User: Which surface does this minibinder cover on its target, a thioredoxin domain-containing protein from Globisporangium?

Target sequence: MSGDSFLKGVELINAKGDTIQGDVAVRDKVVALFFSAEWCPYCRDFLPALKKFYEEANAETPQLEIVLVSSDNSSEEHFAYLKDKQGPWWSIPFEGTLRTELKLKYETAARKELQEIGLVERKGGLPSLLIVTQAGDVVDRNGVEAVEKDGIKALEKWL

Starting binder: QVPSVPAEPLAALRQLLRESGVDLPVPSPAYRRRFELIDRAEAGELSEAERRELWQAIRDRVRYVEGEYGASTSEALQALKELLQ

A model of the two together, with the target as the first chain:
């Protein structure tokens, strides 16, 4: 089996205010990082397809975990997005450095964030759905397109 | 009771939609709908419900441009912000 999860030691939160250890949340699942913000209409347009995908992927046994990486403008906007519009998955906490670290590592952020995180050129904007291994290596950067085009069949290529 | 959007803000909305649309991999029907609303507003053809939809599209676009690009000196963005005040 591969080594440690890149989310080991990370505490994730959900819409109910529950917390979970990140490696526990993603164990034995396809891991998808969802770079998103409520102010982005394209993110909101994608959410129905993503929710359907999540529900279908996990209908019989848990096979997929989604982790939100927020580009919202504040902790309040992030939590409102989680509560009001996101699916029943997990999020990187708004506070702390991990949101910035993940945006920099995966070169994925809103344009206004690039200077503040020290990134000259991004590989992706919002929405992005990145499929990663337990170690955090990129499997597929085009998860939004795959989900919108192929629906549940997209999962097969990531299992 | 929903007021019409004046011509200058309509032009500003069209400009911002075009400029920020380059980030879309494929234009959605909702995105194309916004241009249709502008065209019909310019023709004086919107229903009250459609005027409400257009005002929401303006609020959404301002939020998007500020969220994606940050604070801006764009004249188009400022025209929409003044309209919403």
């Amino acid at each position: 089996m591969s080594g440690d999860s890149f989310l080991k030691g990370v505490e994730l939160i959900n819409a109910k205010g529950d917390t979970i250890q990140g490696d526990v949340a993603v164990r034995d699942k396809v891991v998808a990082l969802f770079f998103s913000a409520e102010w982005c209409p394209y993110c909101r347009d994608f959410l129905p397809a993503l929710k359907k995908f999540y529900e279908e992927a996990n209908a019989e046994t848990p096979q997929l975990e989604i982790v939100l990486v927020s580009s919202d403008n504040s902790s309040e906007e992030h939590f409102a997005y989680l509560k009001d519009k996101q699916g029943p998955w997990w999020s990187i906490p708004f506070e702390g450095t991990l949101r910035t670290e993940l945006k920099l590592k995966y070169e994925t952020a809103a344009r206004k964030e690039l200077q503040e995180i020290g990134l000259v050129e991004r590989k992706g904007g919002l929405p992005s759905l990145l499929i990663v291994t337990q170690a955090g290596d990129v499997v597929d950067r085009n998860g939004v397109e795959a989900v919108e085009k192929d629906g549940i069949k997209a999962l097969e290529k990531w299992l | 009771q929903v007021p019409s959007v004046p011509a200058e803000p309509l032009a500003a909305l069209r400009q911002l939609l075009r400029e920020s649309g380059v980030d879309l991999p494929v234009p959605s029907p909702a995105y194309r709908r916004r241009f249709e609303l502008i065209d019909r507003a310019e023709a004086g053809e919107l229903s009250e419900a459609e005027r409400r939809e257009l005002w929401q599209a303006i609020r959404d676009r301002v939020r998007y441009v500020e969220g994606e690009y940050g604070a801006s000196t764009s004249e188009a963005l400022q025209a929409l912000k003044e309209l919403l005040q």

Model: It covers two neighboring patches of the target. One runs from a loop into a helix and exposes the rings of Trp39, Pro41 and Tyr42, flanked by Glu38 and Arg44. The other is positively charged, with Arg111, Lys112 and Arg122. The binder meets them mainly with its third helix. All structures and outcomes here are computed, not measured.

User: Does D23E give the target a stronger partner than the starting sequence?

Model: No, the prediction is an equivalent one. Asp23, in the binder's first helix, forms a salt bridge with target Arg111, and the longer glutamate keeps it. Binder Arg34 also gains a bridge to target Asp45, without evident benefit. The start remains the parent sequence, the best so far, on which the next variant is built.

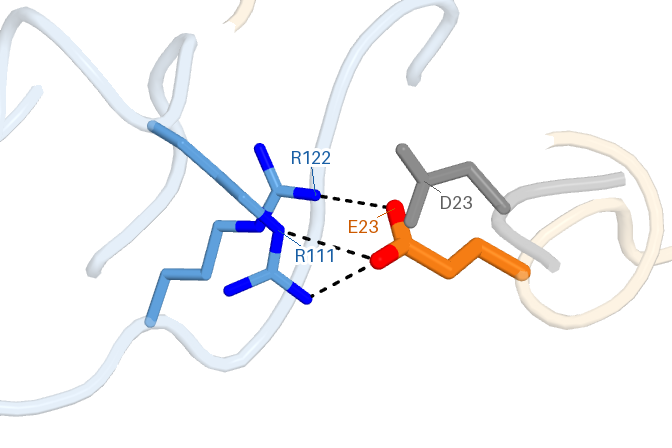
D23E near target Arg111 and Arg122, with the old side chain gray, the new one orange and target residues blue. Only one of the repeated predictions is pictured each time, with dashes for its possible hydrogen bonds; the text follows the consensus of the predictions, so the two can differ.

User: Can Y64M+E68L+G70E be regarded as beneficial for engaging the target?

Model: No, it is predicted to be severely detrimental. In the parent's third helix, Tyr64 rests against target Trp39, Cys40, Pro41 and Tyr42. Binder Glu68 lies against target Trp39 and Ala110, forms salt bridges with Arg111 and Arg122, and makes backbone hydrogen bonds with Arg111 and Lys112. The binder's loop residue Gly70 only grazes Lys112. The variant has no reliable placement, and blame cannot be divided among its substitutions.

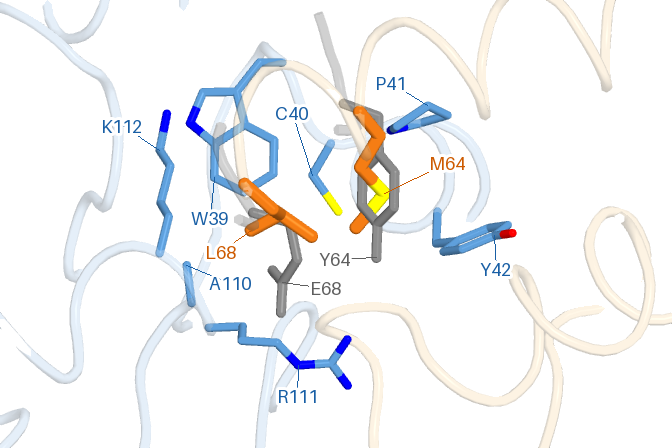
E68L and Y64M with target Trp39 through Tyr42 and Ala110 through Lys112.

User: If G67M were made, would binding suffer?

Model: Yes, predicted binding plainly suffers. Gly67, in the binder's third helix, just brushes target Trp39, Ala110 and Lys112. Methionine settles against Trp39, and binder residues 20, 25 and 26 gain contacts. However, target Arg111 loses its salt bridges to binder Asp23 and Glu68, plus a backbone hydrogen bond to Glu68. The added bulk probably shifts the binder away from those partners.

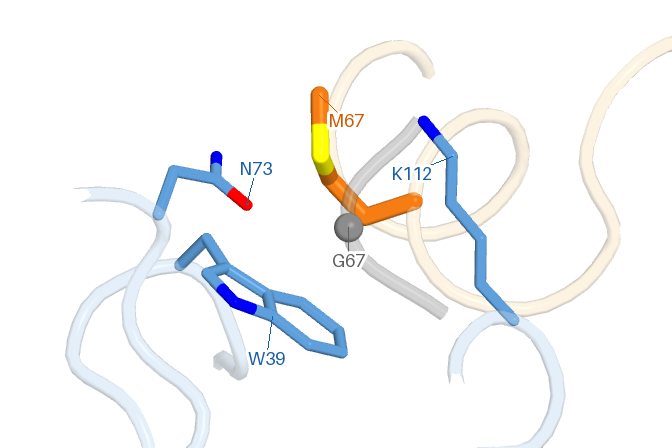
G67M with target Trp39, Asn73 and Lys112.

User: Does D23K+L24F+E68D make a stronger partner than the parent sequence?

Model: No, a far weaker one is predicted, with no dependable bound arrangement. Lys23 reverses a binder charge that faced target Arg111, Phe24 enlarges a loop residue that leaned on target Tyr42, and Asp68 keeps its charge but shortens its reach. Any of these could contribute.

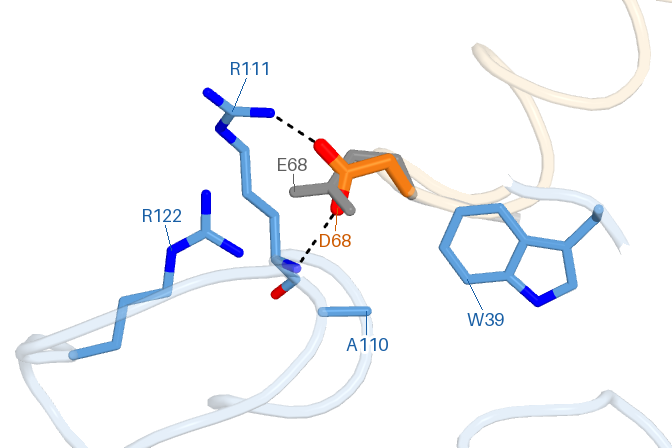
E68D with target Trp39, Ala110, Arg111 and Arg122.

User: Is S20A+L24K+E68K beneficial?

Model: No, the predicted effect is strongly detrimental, and the binder's position becomes uncertain. Its first-helix Ser20 has no consistent contact to lose. The lysines are likelier causes: one replaces a hydrophobic contact with target Tyr42, and the other brings positive charge toward the target's arginines.

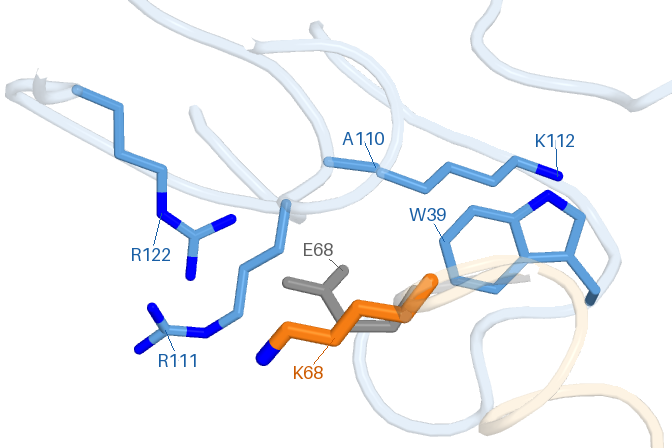
E68K, with the variant laid onto the parent's pose, near target Trp39, Ala110, Arg111, Lys112 and Arg122.

User: Would binding suffer with E68I alone?

Model: Yes, predicted binding falls sharply, and no convincing complex emerges. Isoleucine could in principle pack against target Trp39, but it cannot pair with Arg111 or Arg122. This substitution isolates binder Glu68 and suggests that hydrophobic surface cannot stand in for its carboxylate.

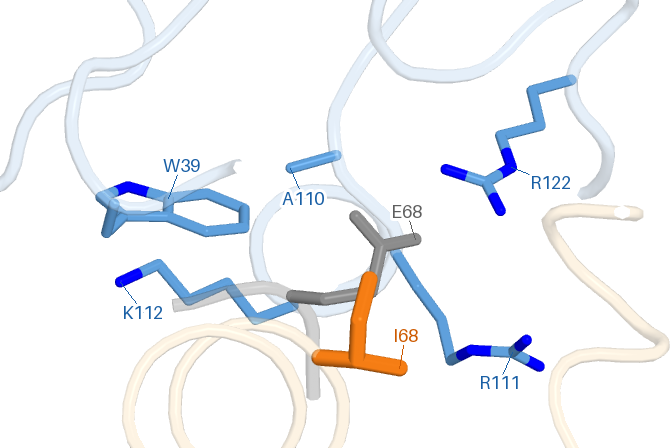
E68I with target Trp39, Ala110, Arg111, Lys112 and Arg122.

User: Does E68G give the target a stronger partner?

Model: No, the modelled partner is much weaker, again without a trustworthy position. Glycine removes the side chain that supplied both packing and salt bridges, and it may loosen the helix. Its backbone could still hydrogen-bond to the target, but that is apparently insufficient.

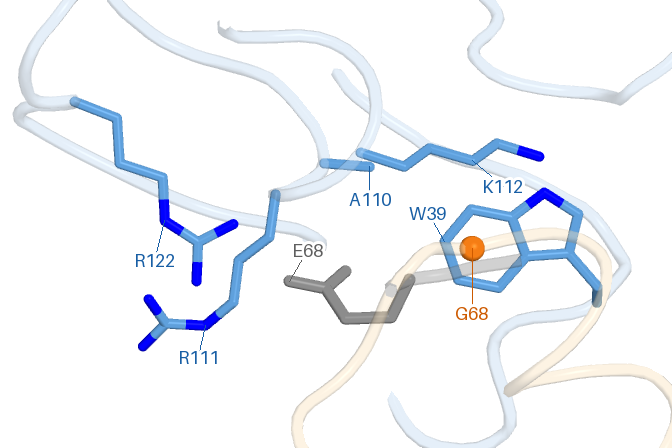
E68G, with the variant laid onto the parent's pose, near target Trp39, Ala110, Arg111, Lys112 and Arg122.

User: Can R63Q+Y64N+E66D be considered beneficial?

Model: No, it is predicted to be very harmful, leaving the placement unresolved. All three sit in the binder's third helix. Gln63 lacks the charge with which arginine paired with target Glu38, and Asn64 lacks the ring that covered target Trp39 through Tyr42. Binder Glu66 hardly reaches the target, so the other two are more plausible causes, though neither is isolated.

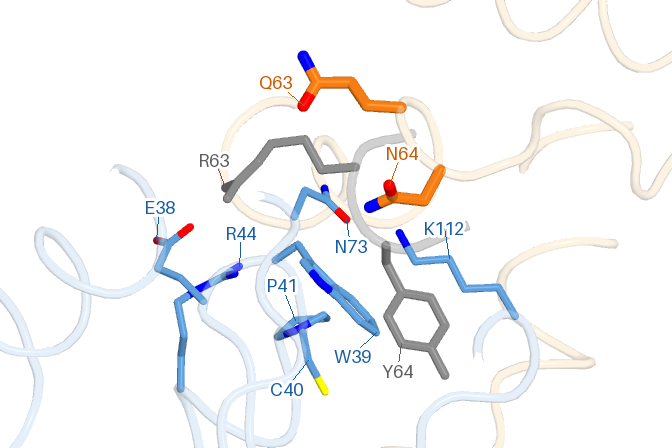
Y64N and R63Q, with the variant laid onto the parent's pose, near target Glu38, Trp39, Cys40, Pro41 and Arg44.

User: If only E68K were made, would binding suffer?

Model: Yes, heavily in the prediction, with no credible docking. Lysine trades attraction to target Arg111 and Arg122 for likely repulsion. Since uncharged replacements also fare badly, losing the salt bridges may be damaging enough by itself.

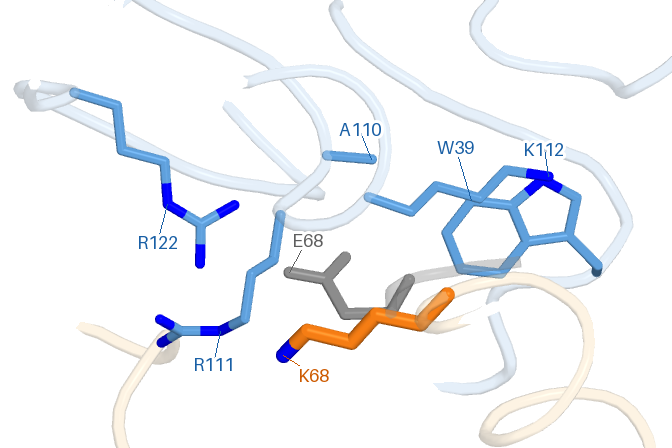
E68K with target Trp39, Ala110, Arg111, Lys112 and Arg122.

User: Does Y31I make a stronger partner?

Model: No, the computed result is equivalent. Tyr31, in the binder's second helix, only skims target Tyr42, and isoleucine does likewise. So marginal a contact seems not to need a ring. The parent sequence is still the starting one.

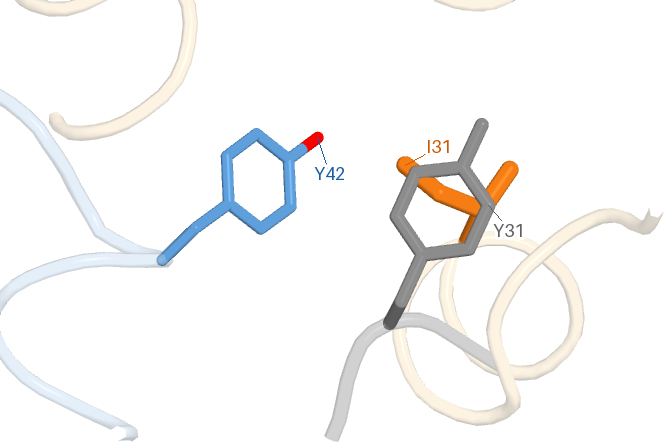
Y31I beside target Tyr42.

User: Is P27I beneficial for engaging the target?

Model: Yes, the predicted benefit is large. Neither proline nor isoleucine at this binder loop position touches the target consistently. Instead, binder Ser20 now packs against and hydrogen-bonds to target Tyr42, while binder Pro25 meets target Val144. Removing proline's backbone constraint may let the loop settle differently, though that is an inference. This variant becomes the parent sequence.

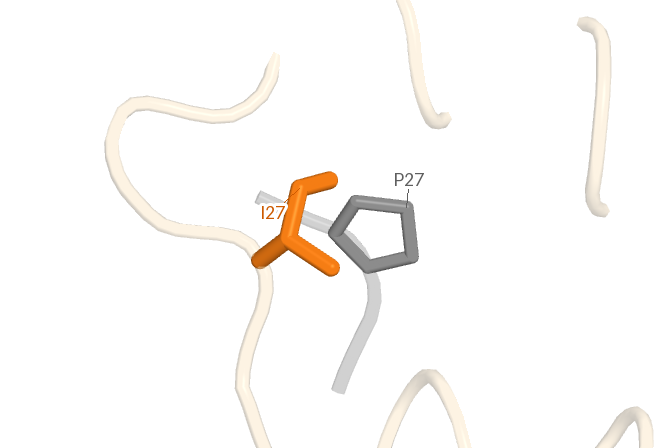
P27I, with no target residue close enough to be drawn.

User: Would binding suffer with S20A+R61Q+A79V?

Model: No, predicted binding clearly improves. Binder Ala20 gives up serine's hydrogen bond to target Tyr42 but still packs there. Gln61, in the third helix, keeps arginine's hydrogen bond to Tyr42 without the charge. Position 79, in the fourth helix, has no steady contact before or after. Binder Pro25 gains packing on target Pro127, and binder Asp60 on target Pro41. No single substitution can take the credit, and all three join the parent sequence.

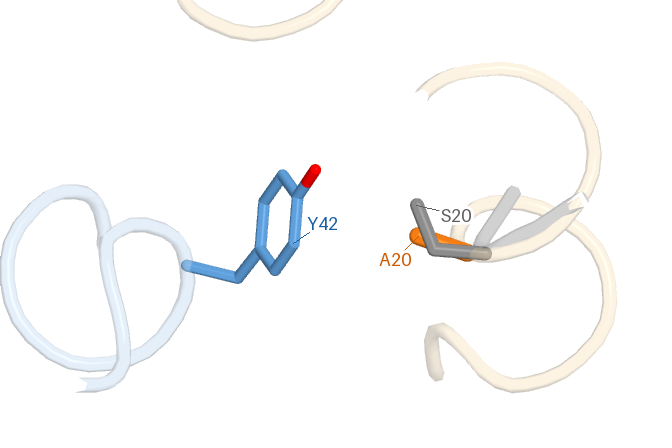
S20A beside target Tyr42.

User: Does D23S give the target a stronger partner than this parent?

Model: No, an equivalent one is predicted. Binder Asp23 now bridges both target Arg111 and Arg122, whereas serine only hydrogen-bonds to Arg111. Binder Glu68 also loses its packing on target Ala110 and a hydrogen bond to the Arg111 backbone. Negative charge at position 23 nevertheless looks dispensable, so the parent stands.

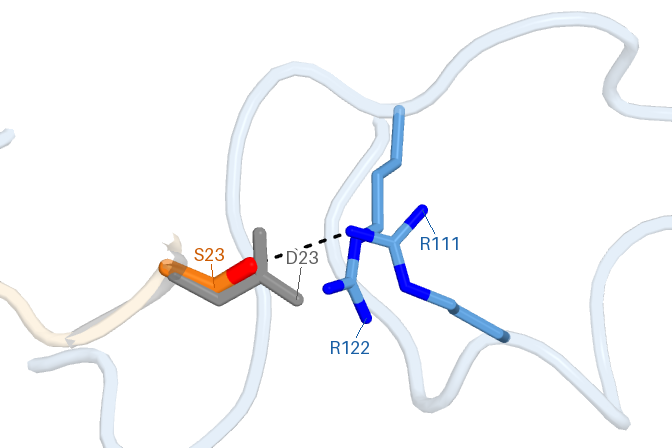
D23S with target Arg111 and Arg122.

User: Can E68L be regarded as beneficial in this background?

Model: No, it is predicted to be highly detrimental. Of all glutamate's contacts, leucine retains only the backbone hydrogen bond with target Lys112. The salt bridges and packing disappear together, suggesting that the charge pairs help seat this part of the binder.

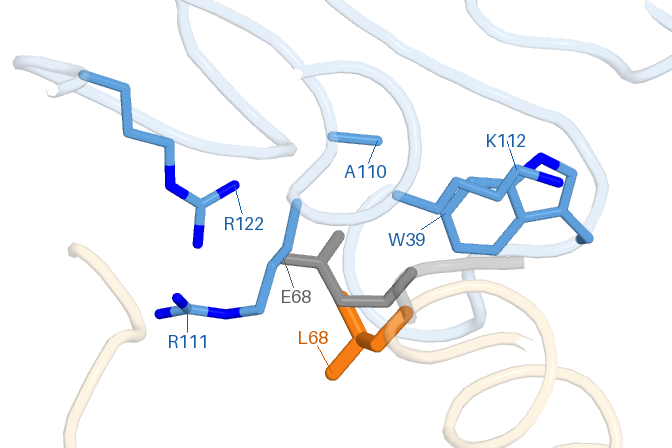
E68L with target Trp39, Ala110, Arg111, Lys112 and Arg122.

User: If D60Y+G67F+Y69G were made, would binding suffer?

Model: Yes, greatly, according to the prediction. In the binder's third helix, Tyr60 still touches target Pro41 but replaces the salt bridge to Arg44 with packing. Phe67 presses against target Trp39 and Asn73, where glycine left room. Gly69 swaps tyrosine's packing on target Arg111 for a backbone hydrogen bond. Binder Pro25 also leaves target Pro127. Crowding at 67 would fit G67M, but the causes cannot be separated.

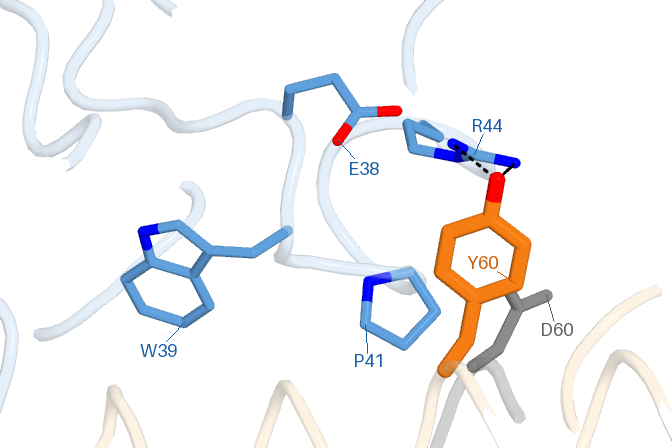
D60Y with target Glu38, Trp39, Pro41 and Arg44.

User: Does D23E make a stronger partner in the current parent sequence?

Model: No, the modelled partner is about as strong. Glutamate preserves both salt bridges, to target Arg111 and Arg122, while binder Glu68 loses a hydrogen bond to the Arg111 backbone. Extra length seems to offer nothing here.

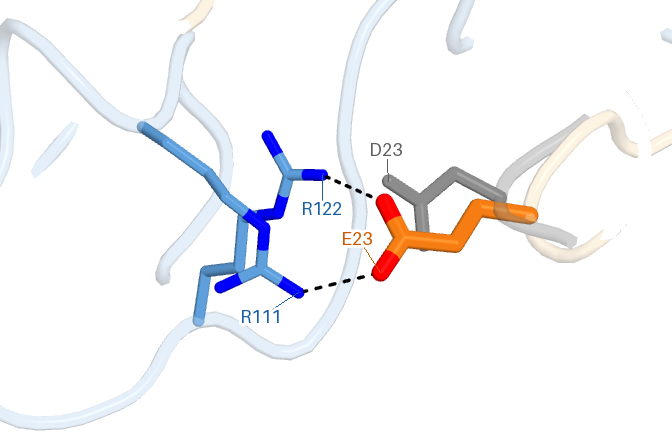
D23E with target Arg111 and Arg122.

User: Is Y69L beneficial?

Model: No, it is inconsequential in the prediction. Leucine lies against target Arg111 as tyrosine does, so an aliphatic side chain appears to suffice. Binder Glu68 loses its salt bridge to Arg111 without evident cost, which suggests that glutamate's value rests on its contacts collectively.

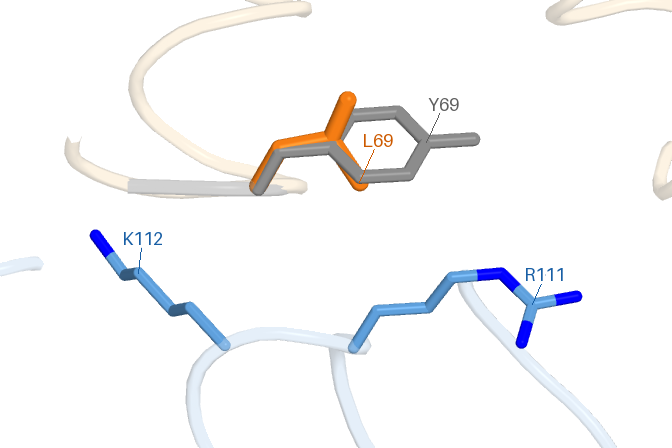
Y69L with target Arg111 and Lys112.

User: Would binding suffer with P25R?

Model: No, predicted binding holds steady. The binder's loop proline rests on target Pro127 and Val144. Arginine instead hydrogen-bonds to target Asn142, and packs against and forms a salt bridge with Glu145. The polar gains may simply offset the lost hydrophobic contacts, and the parent sequence is kept.

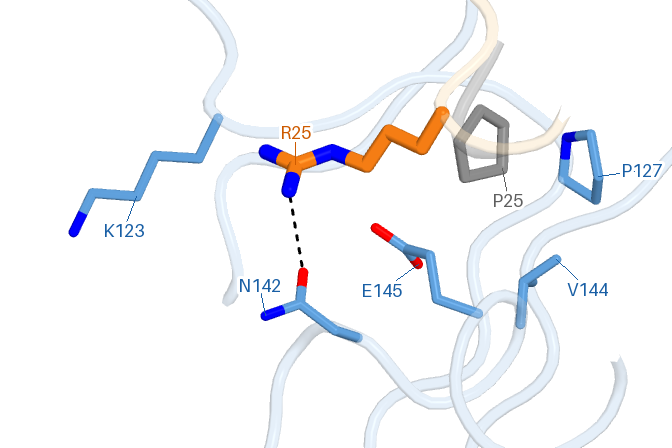
P25R with target Lys123, Pro127, Asn142, Val144 and Glu145.

User: Which design is best overall?

Model: The one carrying S20A+P27I+R61Q+A79V. It is predicted to bind far better than the start, with a confidently modelled interface.

Final binder: QVPSVPAEPLAALRQLLREAGVDLPVISPAYRRRFELIDRAEAGELSEAERRELWQAIRDQVRYVEGEYGASTSEALQVLKELLQ

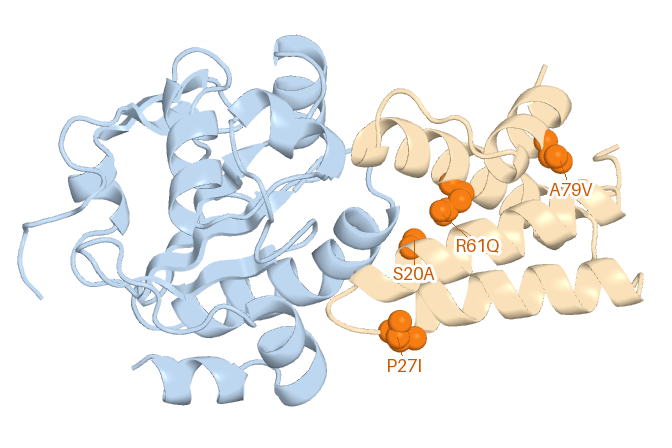
The whole final complex, with the target pale blue, the binder pale orange and side chains that differ from the start as orange spheres.

User: What does this target want from a binder?

Model: The predictions most clearly favor glutamate at binder position 68, facing target Arg111 and Arg122 while packing on Trp39, with small Gly67 beside it. They also support keeping binder Tyr64 over target Trp39 through Tyr42, Arg63 against target Glu38, and Asp60 against target Arg44, although these three are changed only in combinations.

Around target Tyr42, the favored design has Ala20, Leu24 and a hydrogen-bonding Gln61. Isoleucine is preferred to proline at binder position 27, apparently through an indirect effect. There is latitude elsewhere in the binder: Asp, Glu or Ser at 23, Pro or Arg at 25, and Tyr or an aliphatic residue at 31 and 69.

The predictions argue against hydrophobic, positive or absent side chains at 68, and against bulk at 67, where added packing does not make up for what is lost nearby.